# Side-chain substitutions in a minibinder against an autotransporter-associated repeat protein

The target is an autotransporter-associated beta strand repeat-containing protein from Enterobacterales.

Target sequence: DNTFTGDTTISAGTLVVGNNTTGSVAGNIINNSTLVFNRSDALTYGGVISGSGSLNQAAIGVLTLTGDNTYAGGTTISAGTLQIGNGGTTGSVVGDIVNNSALSFNRSDALTYSGVISGSGSLNQAGNDVLTLTGDNTYAGGTTISAGTLQIGNGGTTGAIAGNIIN

Starting binder: MKETKYYLFQKDGKEYLIAQTINEKNLLVFEGSTKGLLIKNIPKSKYKNYKEITKEEFEKAFEEVEEFLKKNTGRKYDIKVKL

Backbone model:
Amino acid sequence: DNTFTGDTTISAGTLVVGNNTTGSVAGNIINNSTLVFNRSDALTYGGVISGSGSLNQAAIGVLTLTGDNTYAGGTTISAGTLQIGNGGTTGSVVGDIVNNSALSFNRSDALTYSGVISGSGSLNQAGNDVLTLTGDNTYAGGTTISAGTLQIGNGGTTGAIAGNIIN
Amino acid sequence: MKETKYYLFQKDGKEYLIAQTINEKNLLVFEGSTKGLLIKNIPKSKYKNYKEITKEEFEKAFEEVEEFLKKNTGRKYDIKVKL
Repeated sequence: DNTFTGDTTISAGTLVVGNNTTGSVAGNIINNSTLVFNRSDALTYGGVISGSGSLNQAAIGVLTLTGDNTYAGGTTISAGTLQIGNGGTTGSVVGDIVNNSALSFNRSDALTYSGVISGSGSLNQAGNDVLTLTGDNTYAGGTTISAGTLQIGNGGTTGAIAGNIIN
Repeated sequence: MKETKYYLFQKDGKEYLIAQTINEKNLLVFEGSTKGLLIKNIPKSKYKNYKEITKEEFEKAFEEVEEFLKKNTGRKYDIKVKL
């Protein structure tokens, strides 16, 4: 039963947060390589993930990120669900998302996401305010608006989604 | 099989908002603006002065929204509404 306390730095290789990690990971993560969440249960992570590295949601659970994350190496959803925010006014990621499963945004305030979302997976706007997507998105698994508003574009020349709006 | 219903709303006489039912109480509302395409989940009770239209009329109206967006923003929107 291991719990991460204090801040964590990943300098090289891969840190896997798996099912054998009990409790929540405490503190922030400086990720300069590869961070993988491989949990079958629900996990809400409130720390800030920074650095040059990538994040992979790799198992069937729901990973909820409520930190305003700055890691630069991109996000992959290989399985399960990645949820950005948990009904509050925090939770964000930068850079592109390869979404091969399920991506959900759940903020109670407005959020603009400028990365490109690709892959075979689905997107759900679940928050009560406006989610603005300005990337030229290519994900193929459809889009659901469970609450609030989804805005495609923001007055410039970018912003697109493909595929169906599903209910 | 629950039948989807479609509506046309007239906003200030210049633009059309078009919608389809999600369920008995809520609509999925589509609005073209100079910022982009807005897709809203809104209670039906929030709206008055709407006209029920056919699915074919909805599809034609949606094409007009897409043409408005292309003309006024330069973007291509390839969105197919499916329920």

Every structure and binding outcome here comes from prediction, and none from measurement.

## Candidate 1: L28R, K40I, R75P

The binder substitutions are L to R at position 28, K to I at 40 and R to P at 75. Originally, L28 rests on target I145, K40 on T149, and R75 lies along T157–G159, hydrogen-bonding to the G156 and T158 backbone.

Under these substitutions, predicted affinity moves sharply downward. R28 gains hydrogen bonds to target I165–N167, but I40 only grazes the target, P75 disengages, and binder N41 loses several contacts. Proline has no hydrogen-bond donor, which may contribute.

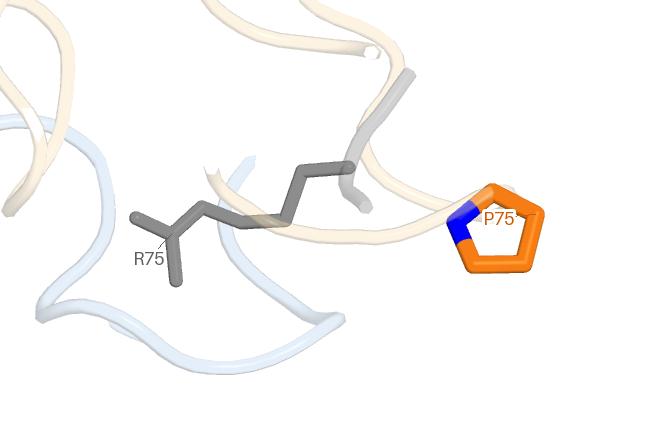
R75P with the old binder overlaid on the new pose: old side chain gray, new one orange, and target residues, blue elsewhere, out of drawing range. In every panel, a dashed line is a polar contact in that particular model; the text counts only contacts that most of the models share.

## Candidate 2: L38A, K76T, K80R

The starting binder, still the current lead, receives L to A at position 38, K to T at 76 and K to R at 80. L38 covers target T149 and Q151, K76 brushes A160, and K80 forms backbone hydrogen bonds with G163 and I165.

Following these changes, the binder is predicted to bind more weakly. R80 preserves the backbone bonds, but A38 makes only faint contact and T76 nothing lasting. Binder R75 trades its bonds to target G156 and T158 for a salt bridge with D136, apparently insufficient compensation.

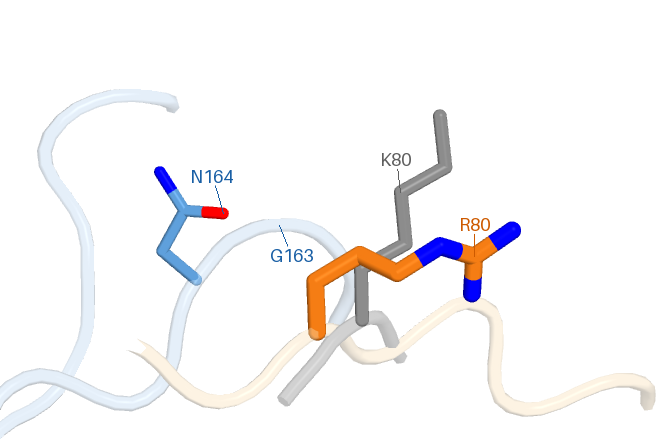
K80R beside target G163 and N164.

## Candidate 3: L37H, K82R

Here the substitutions are L to H at position 37 and K to R at 82. L37 pairs backbones with target I152; K82 does so with I165 and leans on N164.

For this pair, computed binding is much lower. Both new residues retain those contacts, yet binder Y77 loses target I152 and R75 loses its G156 bond. The effect may be indirect; local contacts do not explain it.

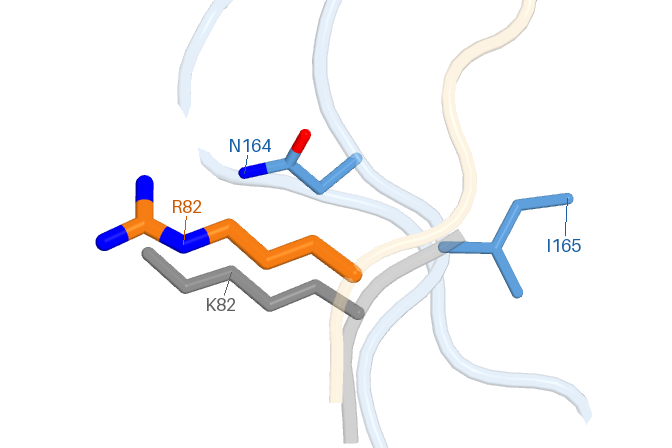
K82R beside target N164 and I165.

## Candidate 4: L37G, K40E, T73N

This candidate carries L to G at position 37, K to E at 40 and T to N at 73. The strand residues L37 and K40 meet target I152 and T149, while helical T73 skims G156 and T157.

I'd call this combination a heavy loser for predicted binding. No reliable pose emerges, so new contacts are unknown. Flexible glycine could loosen the pairing strand, though the charge reversal is also a suspect.

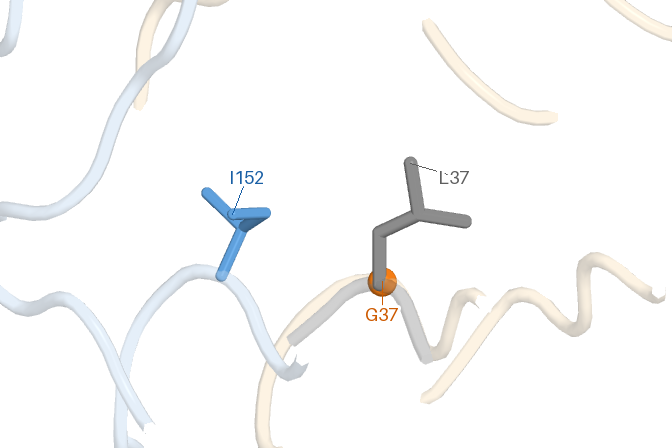
L37G beside target I152.

## Candidate 5: N41D, D78E

Next come N to D at position 41 and D to E at 78. N41 hydrogen-bonds to the backbone of target I145 and S146, touches A147 and pairs with G148. D78 lightly contacts I161–G163.

Under these substitutions, modelled affinity falls steeply, and the binder's placement is uncertain. Aspartate lacks asparagine's donor group and may put a negative charge near backbone carbonyls, although its effect is not isolated.

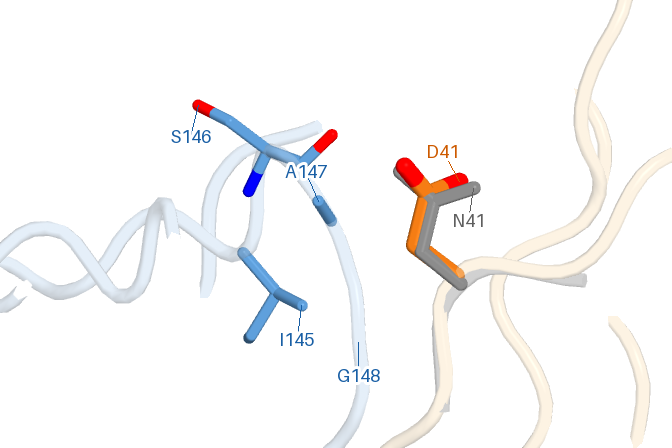
N41D beside target I145–G148.

## Candidate 6: I22V, I39S

The changes are I to V at position 22 and I to S at 39. Loop residue I22 touches target N167. I39 pairs backbones with L150 and nestles against I145 and I165.

Following them, the binder is expected to bind far more weakly, with no trustworthy pose. Small, polar serine plausibly leaves the two target isoleucines poorly covered.

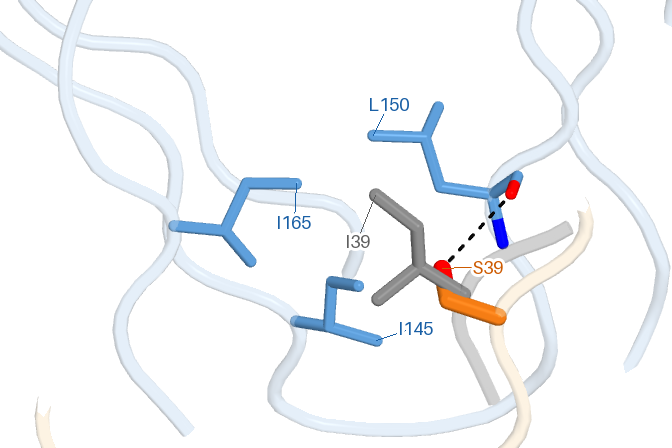
I39S beside target I145, L150 and I165.

## Candidate 7: I22A, K76A, K80F

This candidate combines I to A at position 22, K to A at 76 and K to F at 80. The original residues contact target N167, A160 (faintly), and the G163 and I165 backbone, respectively.

For this set, predicted binding is about steady, and the current lead stays. Both alanines contribute little contact. F80 keeps the backbone bonds and rests on G163, while binder F30 and L83 reach target I165 and I166. Gains may offset losses, but I22 seems dispensable, pointing toward serine in the previous candidate.

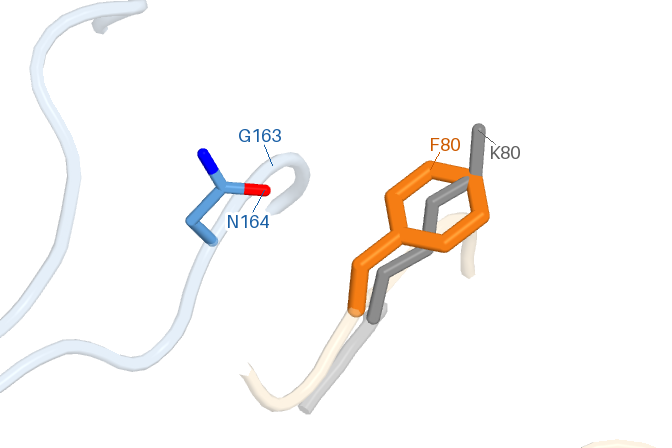
K80F beside target G163 and N164.

## Candidate 8: I39K, K80L

The substitutions are I to K at position 39 and K to L at 80. I39 covers target I145 and I165, whereas K80 engages through its backbone.

I'd call this pair a major loser in predicted binding; the model cannot settle on a pose. Since position 80 accepts phenylalanine, the likelier cause is a charge placed against the target's hydrophobic patch.

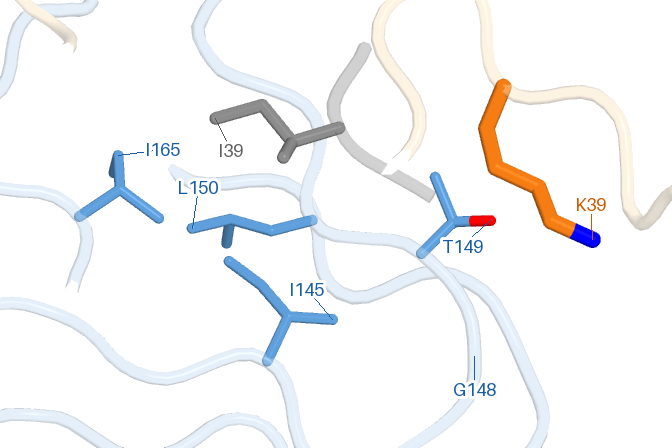
I39K overlaid on the earlier design's pose, beside target I145, L150 and I165.

## Candidate 9: A19G, N23D, N41K

Here we have A to G at position 19, N to D at 23 and N to K at 41. Only N41 originally makes sustained contact, with target I145–G148.

Under these changes, computed affinity moves downward. G19 stays uninvolved and D23 grazes target N167. K41 touches I145 but gives up the hydrogen bonds, including the G148 pairing, and binder R75 and K80 also lose bonds. The strand's end may be fraying.

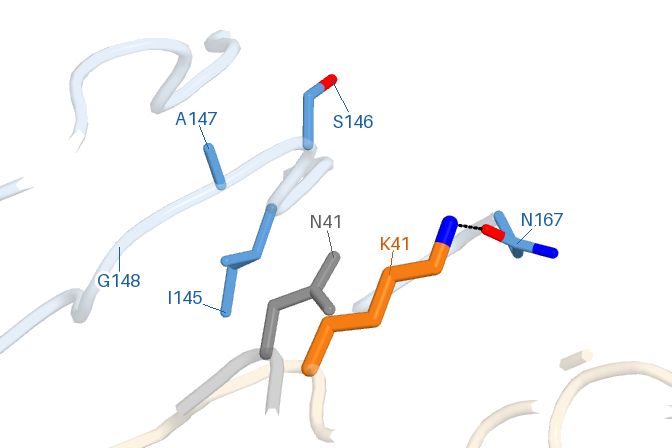
K in place of N41, beside target I145–G148 and N167.

## Candidate 10: L37F, R75Q

This candidate has L to F at position 37 and R to Q at 75. L37 pairs with target I152, and R75 grips the G156–G159 loop.

Following these substitutions, the binder is predicted to bind about as strongly as before, and neither is retained. F37 maintains the pairing; Q75 still bonds to G156 and touches G159. Binder K76 and D78 add backbone bonds with target G159 and I161. A hydrogen-bond donor may therefore matter more than charge at position 75.

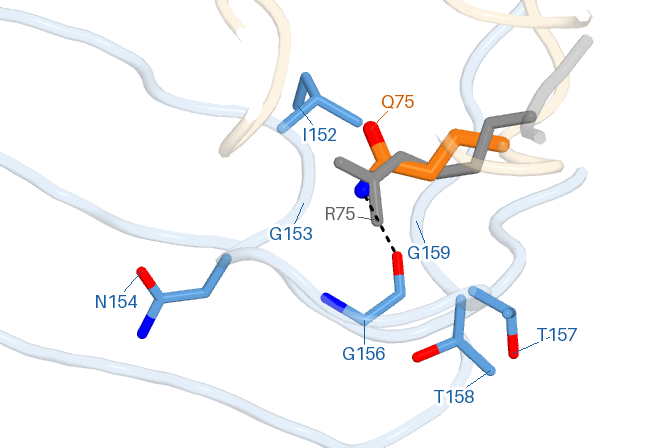
R75Q beside target I152 and the G156–G159 loop.

## Candidate 11: L28F, I79R

The changes are L to F at position 28 and I to R at 79. L28 sits against target I145, and I79 against I161 and I165.

For this pair, modelled binding is far lower. F28 keeps I145 and adds N167, but R79 only skims I161 and G163, and binder K80 loses its G163 bond. Arginine probably suits this nonpolar surface poorly.

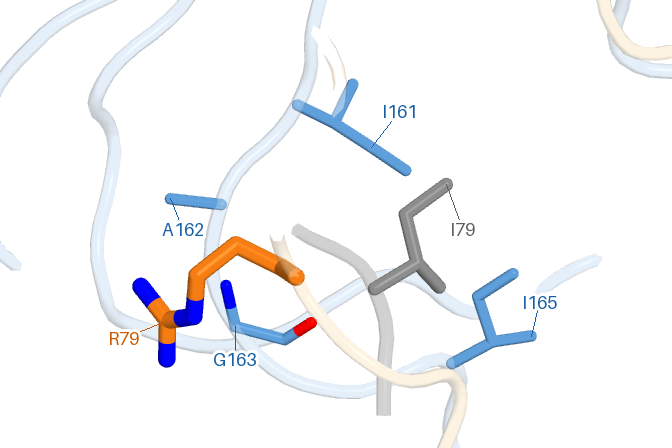
I79R beside target I161, G163 and I165.

## Candidate 12: K35Q, K40L, N41I

This set comprises K to Q at position 35, K to L at 40 and N to I at 41. K35 pairs backbones with target N154 and G155, K40 touches T149, and N41 engages I145–G148.

I'd call the set a severe loser for expected binding. Without a dependable pose, the cause is unresolved, although every candidate replacing K40 so far shows a large predicted loss.

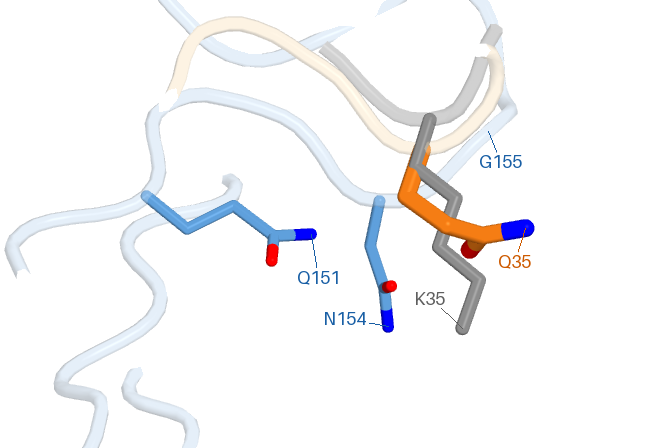
K35Q beside target Q151, N154 and G155.

## Candidate 13: F9K, Q10E, Y77F

The substitutions are F to K at position 9, Q to E at 10 and Y to F at 77. F9 and Q10, in the first strand, have no lasting target contact. Y77 rests on target I152 and hydrogen-bonds to its backbone.

Under these substitutions, predicted affinity moves upward, and all three pass into a new current lead. F77 keeps the packing without the hydrogen bond, and binder L83 gains target I165 and I166. Added nonpolar contact may help, but K9 and E10, though still off the interface, could act through the fold.

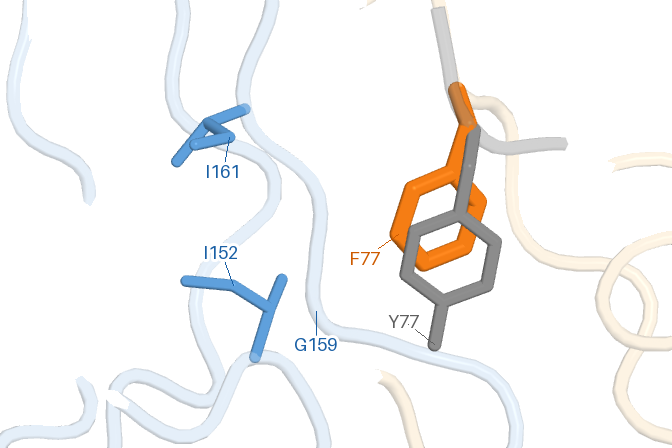
Y77F beside target I152, G159 and I161.

## Candidate 14: Q20D, V81P

The current lead receives Q to D at position 20 and V to P at 81. Q20 makes no sustained target contact, and V81 brushes target I165.

Following these changes, the binder is computed to bind more weakly, so both are dropped. Their own contacts are unchanged, but binder K82 loses its backbone bond with I165. Proline's rigid ring may distort the neighbouring backbone.

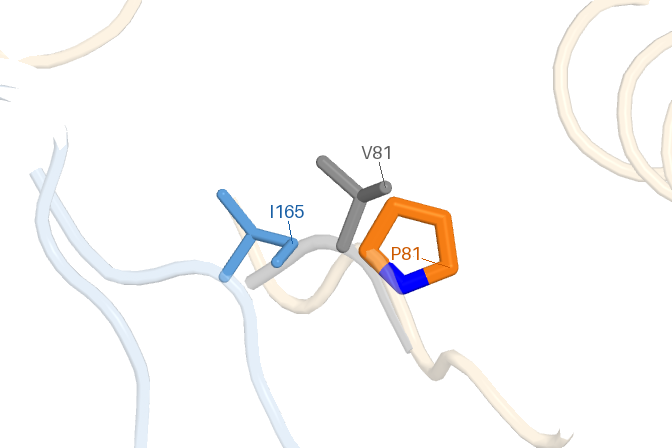
V81P beside target I165.

## Candidate 15: K25P, N41V

This candidate introduces K to P at position 25 and N to V at 41. Loop residue K25 has no stable target contact. N41 bonds to target I145, S146 and G148 and touches S146 and A147.

For this pair, predicted binding is higher, and both are kept. V41 preserves the G148 pairing and exchanges the other hydrogen bonds for packing against I145 and A147. Binder R75 gains a bond to target G155. Compact, strand-favoring valine may fit well, but P25, though still making no contact, could stiffen its loop. Isoleucine's earlier result, obtained alongside other substitutions, cautions against assuming any hydrophobic residue will do.

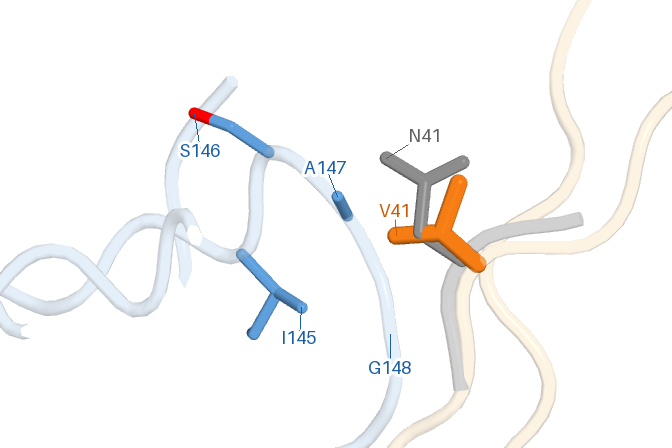
N41V beside target I145–G148.

## What the target asks of a binder

The best design is candidate 15, carrying F9K, Q10E, K25P, N41V and Y77F. It is predicted to bind better than the start, with a confidently modelled interface.

Final binder: MKETKYYLKEKDGKEYLIAQTINEPNLLVFEGSTKGLLIKVIPKSKYKNYKEITKEEFEKAFEEVEEFLKKNTGRKFDIKVKL

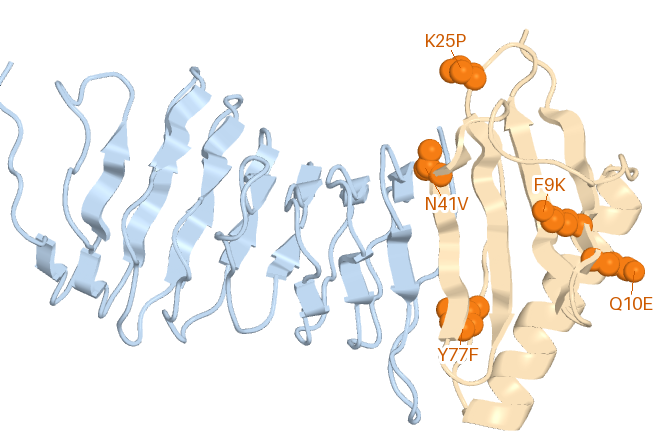
The final complex, target pale blue and binder pale orange, with side chains that differ from the start as orange spheres.

The predictions favor two stretches of backbone pairing: binder 35–41 along target G148–G155, and binder 78–82 along G163–I165. Between them, nonpolar L28, F30, I39, F77 and I79 cover target I145, I152, I161 and I165, while L83 reaches I166.

They also favor compact valine at binder position 41, a donor such as arginine or glutamine at 75 for the target's glycine-rich loop, leucine or phenylalanine at 37, and keeping L38 and K40. Positions 22 and 76 appear tolerant, and 80 accepts phenylalanine.

Predicted losses accompany polar or charged residues at 39, charge at 41 or 79, glycine or histidine at 37, and proline at 75 or 81. Because every candidate combines substitutions, these individual preferences remain inferences.